# Side-chain swaps in a nanobody against ribosomal protein L4

The target was 50S ribosomal protein L4 from Staphylococcus aureus.

Target sequence: KMRRLALRSALSFKVQENGLTVVDAFNFEAPKTKELKNVLSTLEQPKKVLVVTENEDVNVELSARNIPGVQVTTAKGLNVLDITNADSLVITEAAANKVEEVLG

Starting nanobody: QVQLVETGGGLVQAGGSLRLSCATSGFNFNAYNGGWYRQAPGKERELVASIRFNGRTEYADSVKGRFTISRDNAKNTISLEMNSLKPDDTAVYYCNIWPWFDRDYSNWGQGTQVTVSS

Here is the predicted structure of the unmutated complex.
Amino acid sequence: KMRRLALRSALSFKVQENGLTVVDAFNFEAPKTKELKNVLSTLEQPKKVLVVTENEDVNVELSARNIPGVQVTTAKGLNVLDITNADSLVITEAAANKVEEVLG
Amino acid sequence: QVQLVETGGGLVQAGGSLRLSCATSGFNFNAYNGGWYRQAPGKERELVASIRFNGRTEYADSVKGRFTISRDNAKNTISLEMNSLKPDDTAVYYCNIWPWFDRDYSNWGQGTQVTVSS
Repeated sequence: KMRRLALRSALSFKVQENGLTVVDAFNFEAPKTKELKNVLSTLEQPKKVLVVTENEDVNVELSARNIPGVQVTTAKGLNVLDITNADSLVITEAAANKVEEVLG
Repeated sequence: QVQLVETGGGLVQAGGSLRLSCATSGFNFNAYNGGWYRQAPGKERELVASIRFNGRTEYADSVKGRFTISRDNAKNTISLEMNSLKPDDTAVYYCNIWPWFDRDYSNWGQGTQVTVSS
């Protein structure tokens, strides 16, 4: 509620730097580090990537575990510190919708 | 820098069709919603149609069934196909975009004139 302005500001800085990307979904049935790397290779910004999913996604988290500089969080877990520390933010459509509900 | 270029306006007879296009550049378009607004002389600017980053659309009642908004993220464009045009559709049409998380951070084009003669 009172943190909505701070979160919005952090996201705005990210989009201004072309560091925010919306993707459809990952749809991993098992951990797929190679597939996750392929998605992340299209980013303009360097190494520190924050991946945001709607809810906890074990397969995405495990896929990211072996990629240096990649952190995974959920829409509910998204916070200003993590956004500010990341070079790029990759968020699924479902997670974006959930974040939008919180921001109003 | 976000840049918006509107094209496709002009003069058309009632019952005719036009296709407006808004080319966008300088940003990751897939994080933005977009829309078309219009303003006739002596009237307030009004929403015509909008399309969200996820493709969901909304239309003003006055244009439902006649206008279709679409987006092409590969080409960074938003289009408005206008059919069965009426003299009441005469206005300057503006392209507008905003990030999905911040409706107050919007960007506007300069507008393109649509004139529908009877």

Numbering runs sequentially along each chain, with no antibody scheme. All structures and binding effects were computed, not measured.

The target site joined helix residues L11, V15, A96 and V99 with strand residues L20, V22 and I91 in a hydrophobic surface, bordered by charged R8, E93 and E100. The nanobody's CDR1 hydrogen-bonded to the strand backbone, CDR2 lay against the acidic helix, and CDR3 set W100 and F101 on the hydrophobic surface.

## N28→K, N54→R and Y105→F

The predicted outcome of N28→K, N54→R and Y105→F was a loss of binding relative to the start. Binder N28 had hydrogen-bonded to the backbone of target N18 and L20, while N54 and Y105 only grazed the site. Losing those bonds may have mattered, but the mutant could not be placed reliably.

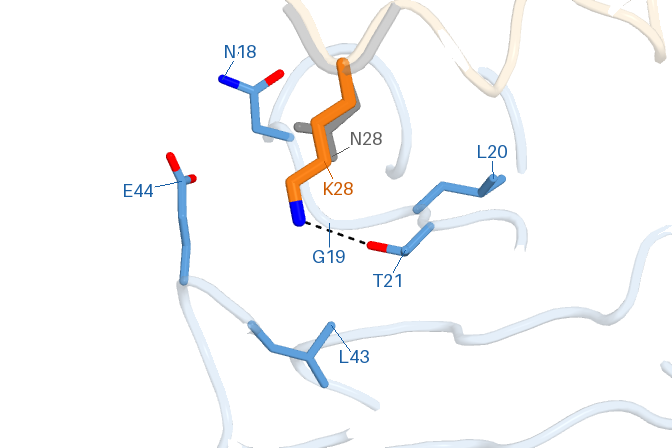
N28→K near target N18 and L20, with the old side chain gray, the new one orange and target residues blue. Dashes in these pictures mark polar contacts in a single prediction; a bond that most other predictions lack is treated as absent in the text.

## N28→H, F53→H and R103→E

With N28→H, F53→H and R103→E, the modelled complex seemed far more loosely bound. In CDR2, F53 had rested against target V22, E93 and A96, a patch that smaller, more polar histidine might cover poorly. However, N28 also changed, CDR3 had a charge reversed, and no dependable pose emerged.

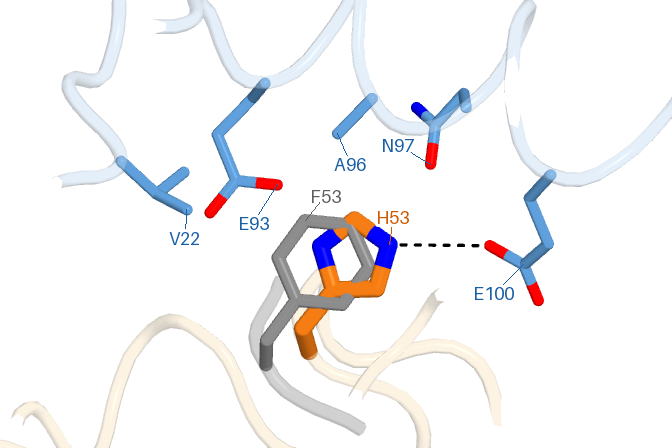
F53→H beside target V22, E93 and A96.

## G26→S, F53→L and R103→L

Placed in the starting design, G26→S, F53→L and R103→L shifted predicted binding unfavorably. Of these binder residues, only F53 had made substantial contact. Leucine is hydrophobic but lacks a flat ring, so shape may have mattered, although the mutant's position on the target was uncertain.

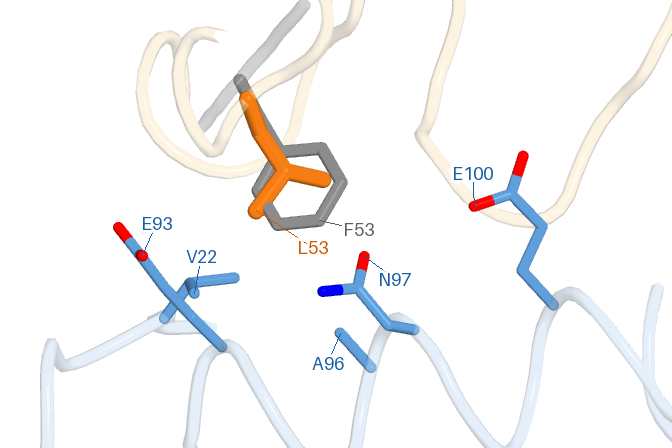
F53→L with target V22, A96 and N97.

## N30→P, R52→P and F53→E

As far as predicted binding went, N30→P, R52→P and F53→E were highly detrimental. Binder N30 had hydrogen-bonded to the backbone of target V22, and R52 had formed a salt bridge with target E100. Proline can replace neither side chain, and glutamate would bring negative charge toward an acidic helix. Without a trustworthy pose, these explanations remained inferences.

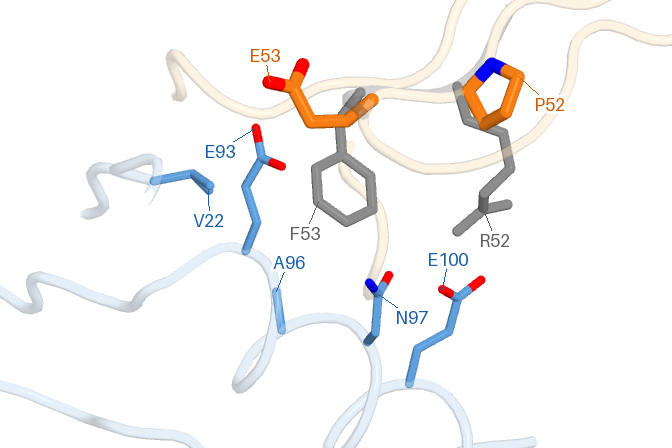
F53→E and R52→P laid onto the earlier design's pose, near target E93, A96 and E100.

## N30→D

The binder with N30→D was expected to bind less avidly than the start, still the best design so far. Aspartate resembles asparagine in shape but lacks its amide hydrogen-bond donor. The mutant's placement was unresolved, but this lone swap suggested that the backbone of target V22 needed a donor, or that negative charge was unwelcome nearby.

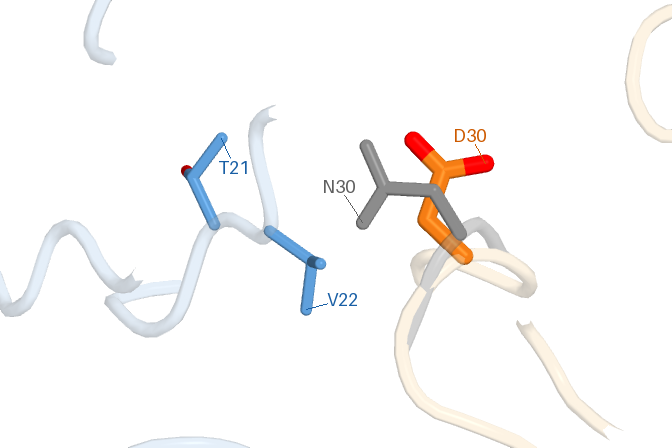
N30→D beside target T21 and V22.

## W100→F

The outcome of W100→F was a predicted gain in binding, and the swap was carried forward. In CDR3, tryptophan had contacted target I91, A96, V99 and E100. Phenylalanine kept these and also reached target L20 and V22, suggesting that the smaller ring fitted better between helix and strand.

Nearby, binder N33 gained a hydrogen bond to target E100, and binder F53 traded target E93 for N97 and E100.

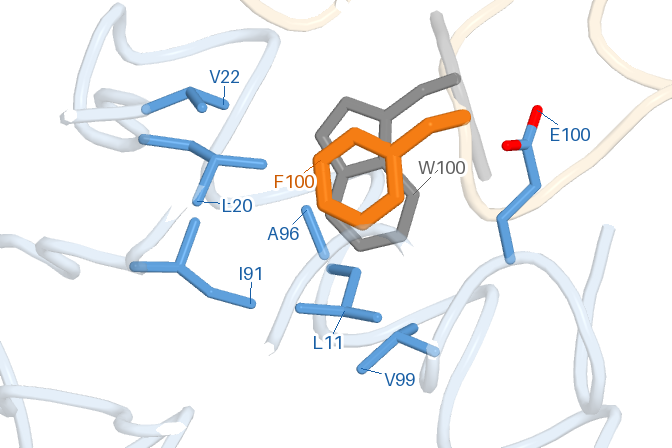
W100→F among target L20, V22, I91, A96 and V99.

## N28→L, F101→Y and R103→S

With N28→L, F101→Y and R103→S, the modelled complex seemed more loosely bound than with W100→F alone. Binder L28 exchanged hydrogen bonds for packing against target V15 and N18, while S103 preserved the contact with target G104. Y101 stayed on target L11, S12, V15 and L103 but lost L20, perhaps because its hydroxyl suited that nonpolar spot poorly. New salt bridges from binder D102 and D104 to target R8 did not compensate.

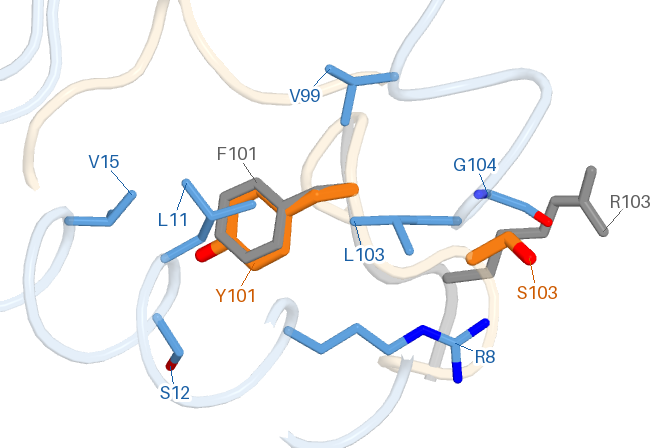
F101→Y and R103→S near target L11, V15, L103 and G104.

## N30→G, F101→L and D102→S

For predicted binding, N30→G, F101→L and D102→S were detrimental. Glycine gave up the hydrogen bond to target V22, and serine only brushed target R8. L101 left target S12, V15 and L20 for R8 and E100, while binder F100 lost target I91. Every swap shrank a contacting side chain, so any could have contributed.

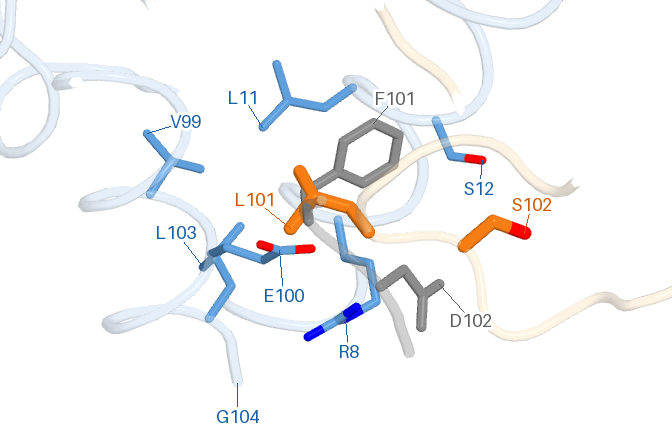
F101→L and D102→S near target R8, L11, S12 and L103.

## A31→P, R103→S and D104→R

Placed in the best design so far, A31→P, R103→S and D104→R shifted computed binding favorably, and all were kept. In CDR1, P31 retained target L20 and added V15, and its ring may have steadied the loop. S103 still hydrogen-bonded to the backbone of target G104.

Binder D104 had lacked a steady partner, whereas R104 lay against target R8 despite their like charges. The contacts did not establish which swap helped.

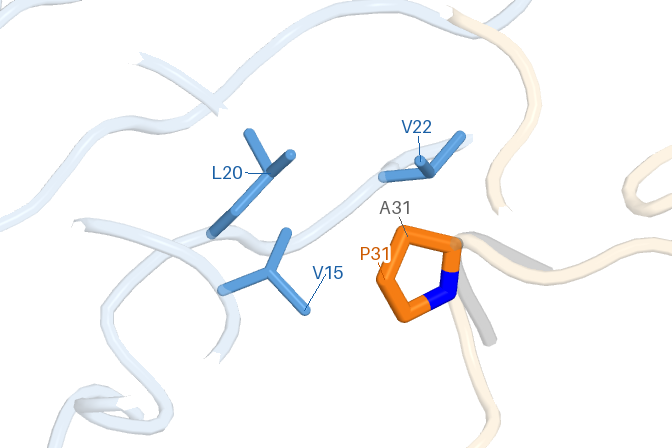
A31→P beside target V15, L20 and V22.

## N28→L

The outcome of N28→L was no real change in predicted binding, and it was not kept. By now, binder residue 28 bonded to target N18 through its own backbone, which leucine could do equally well. Added packing against N18 brought no evident benefit.

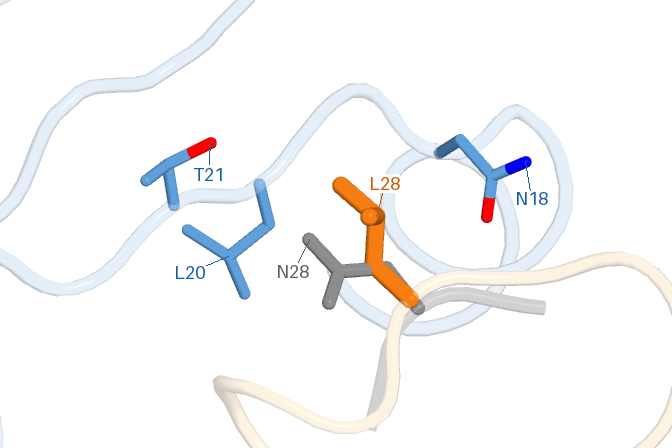
N28→L near target N18, L20 and T21.

## N28→L, F29→L and Y105→A

With N28→L, F29→L and Y105→A, the modelled complex seemed more tightly bound, and this mutant became the best design so far. L28 again leaned on target N18. Binder G26 gained a backbone hydrogen bond to that residue, while S103 lost its bond to target G104.

Binder positions 29 and 105 had no stable target contact before or after. Since N28→L alone had been neutral, trimming one or both aromatics may have helped indirectly, by letting the loops resettle.

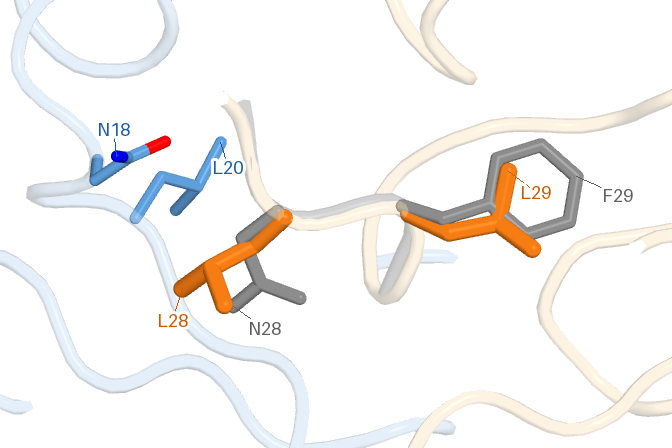
N28→L and F29→L near target N18 and L20.

## P31→A, R52→Q and R104→Y

Introduced into the best design so far, P31→A, R52→Q and R104→Y shifted predicted binding unfavorably. A31 still touched target L20, and Y104 removed the like charge beside target R8. Neutral Q52, however, could not maintain the salt bridge to target E100. That loss was a plausible cause, as was greater loop flexibility without proline.

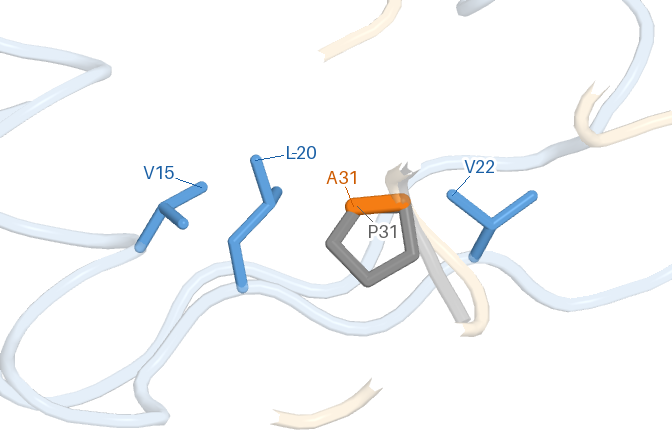
P31→A beside target V15, L20 and V22.

## S103→R

As far as computed binding went, S103→R was neutral, so serine stayed. Both residues merely skimmed target G104, suggesting that this CDR3 side chain contributed little in this design.

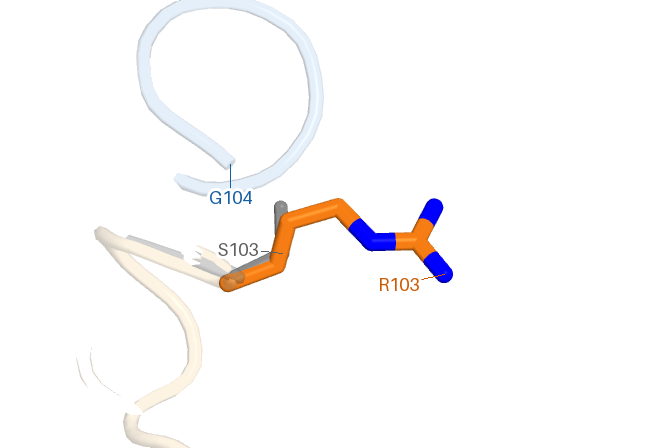
S103→R next to target G104.

## L28→M, F53→Y and F100→P

The binder with L28→M, F53→Y and F100→P was expected to bind far less avidly than the best design so far. M28 preserved the contacts with target N18, and Y53 hydrogen-bonded to target N97 and E100. P100, however, touched only target V15, abandoning the pocket that phenylalanine had filled. This probably dominated, although the swap was not tested alone.

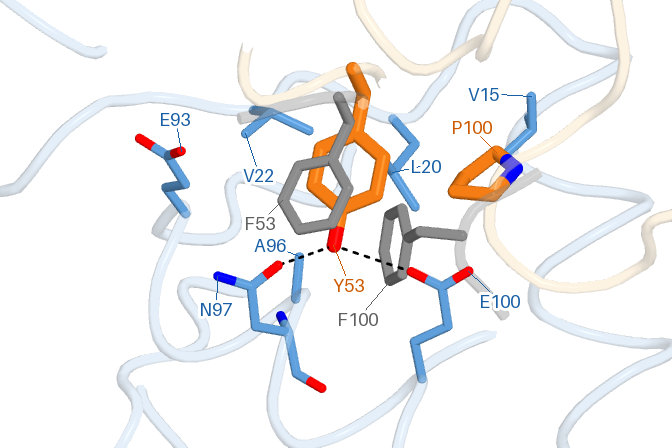
F53→Y and F100→P among target V15, V22, A96, N97 and E100.

## F101→I

The predicted outcome of F101→I was a loss of binding. Isoleucine kept target L11 and S12 but exchanged V15, L20 and L103 for R8, V99 and E100. Neighboring binder F100 also slipped off target V22. Hydrophobicity alone appeared insufficient: like leucine earlier, a branched side chain did not reproduce the ring's reach.

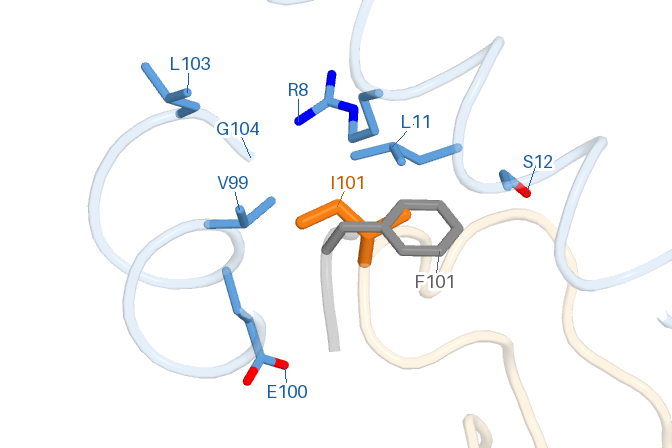
F101→I among target R8, L11, S12, V99 and L103.

## F100→Y

With F100→Y, the modelled complex seemed more loosely bound. Tyrosine retained target A96 and E100 but lost L20, V22, I91 and V99. Hydrogen bonds from binder N33 and N54 to the acidic helix disappeared too. Burying a hydroxyl without a partner is costly, which may have kept the ring out of the pocket.

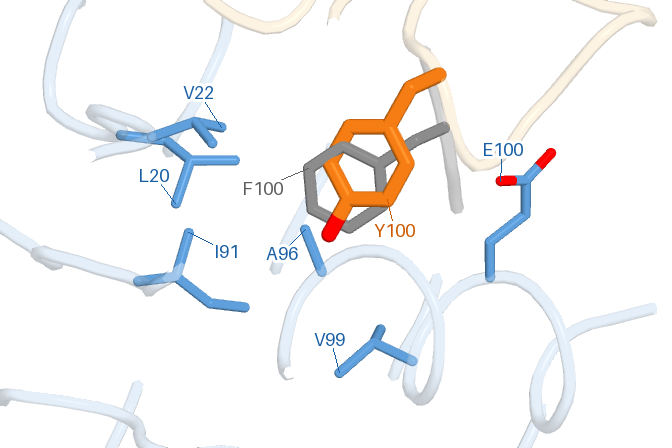
F100→Y with target L20, V22, I91, A96 and E100.

## G26→H

Placed in the best design so far, G26→H left predicted binding where it was, and glycine stayed. The hydrogen bond to target N18 came from the binder's backbone and survived the larger side chain.

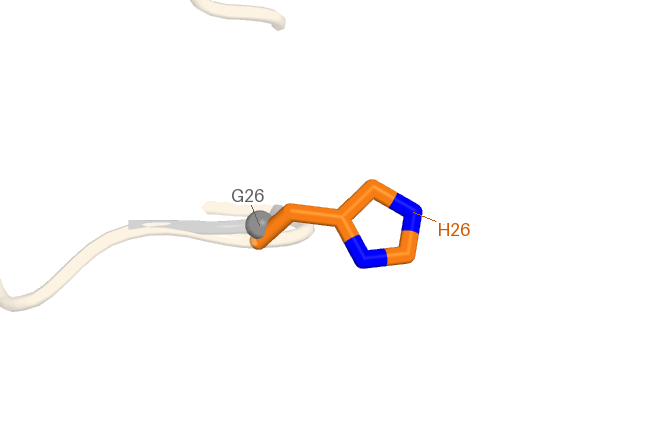
G26→H, with no target residue close enough to be drawn.

## R52→K

For predicted binding, R52→K was neutral, and arginine was retained. Lysine preserved the salt bridge to target E100. Alongside the glutamine and proline mutants, this suggested that positive charge mattered more here than arginine's particular shape.

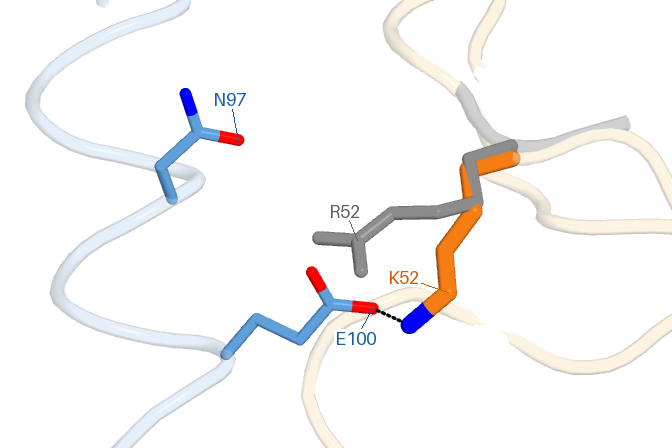
R52→K beside target N97 and E100.

## What the target wants from a binder

The best design overall carried N28→L, F29→L, A31→P, W100→F, R103→S, D104→R and Y105→A. It was predicted to bind far better than the start, with a confidently modelled interface.

Final nanobody: QVQLVETGGGLVQAGGSLRLSCATSGFLLNPYNGGWYRQAPGKERELVASIRFNGRTEYADSVKGRFTISRDNAKNTISLEMNSLKPDDTAVYYCNIWPFFDSRASNWGQGTQVTVSS

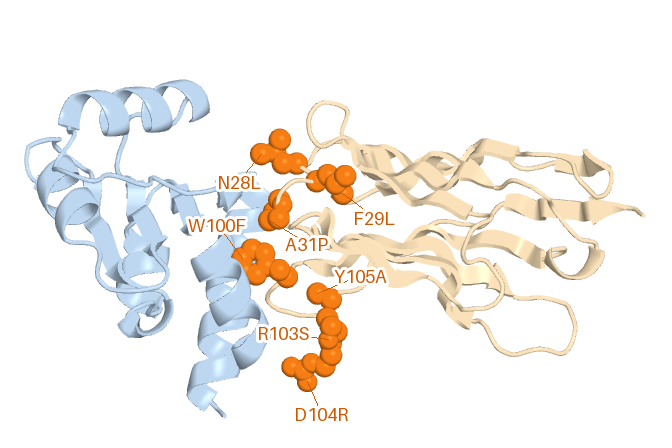
The final complex, with the target pale blue, the binder pale orange and side chains that differ from the start as orange spheres.

The predictions favored phenylalanine at binder positions 100 and 101. F100 filled the pocket around target L20, V22, I91 and V99, outperforming tryptophan and tyrosine. F101 covered target L11, V15, L20 and L103, and every mutant replacing it fared worse.

Around this core, they favored a positive residue at binder 52 for target E100, and asparagine at 30 for the backbone of target V22. Binder N33 and N54 supplied hydrogen bonds to the acidic helix. F53 and P31 also appeared useful, though neither was swapped alone, while binder positions 26, 28 and 103 tolerated the single swaps tried.

The predictions argued against adding a hydroxyl to the core rings or replacing them with smaller aliphatic residues, against placing acids at binder 30 or 53, and against removing the charge at 52.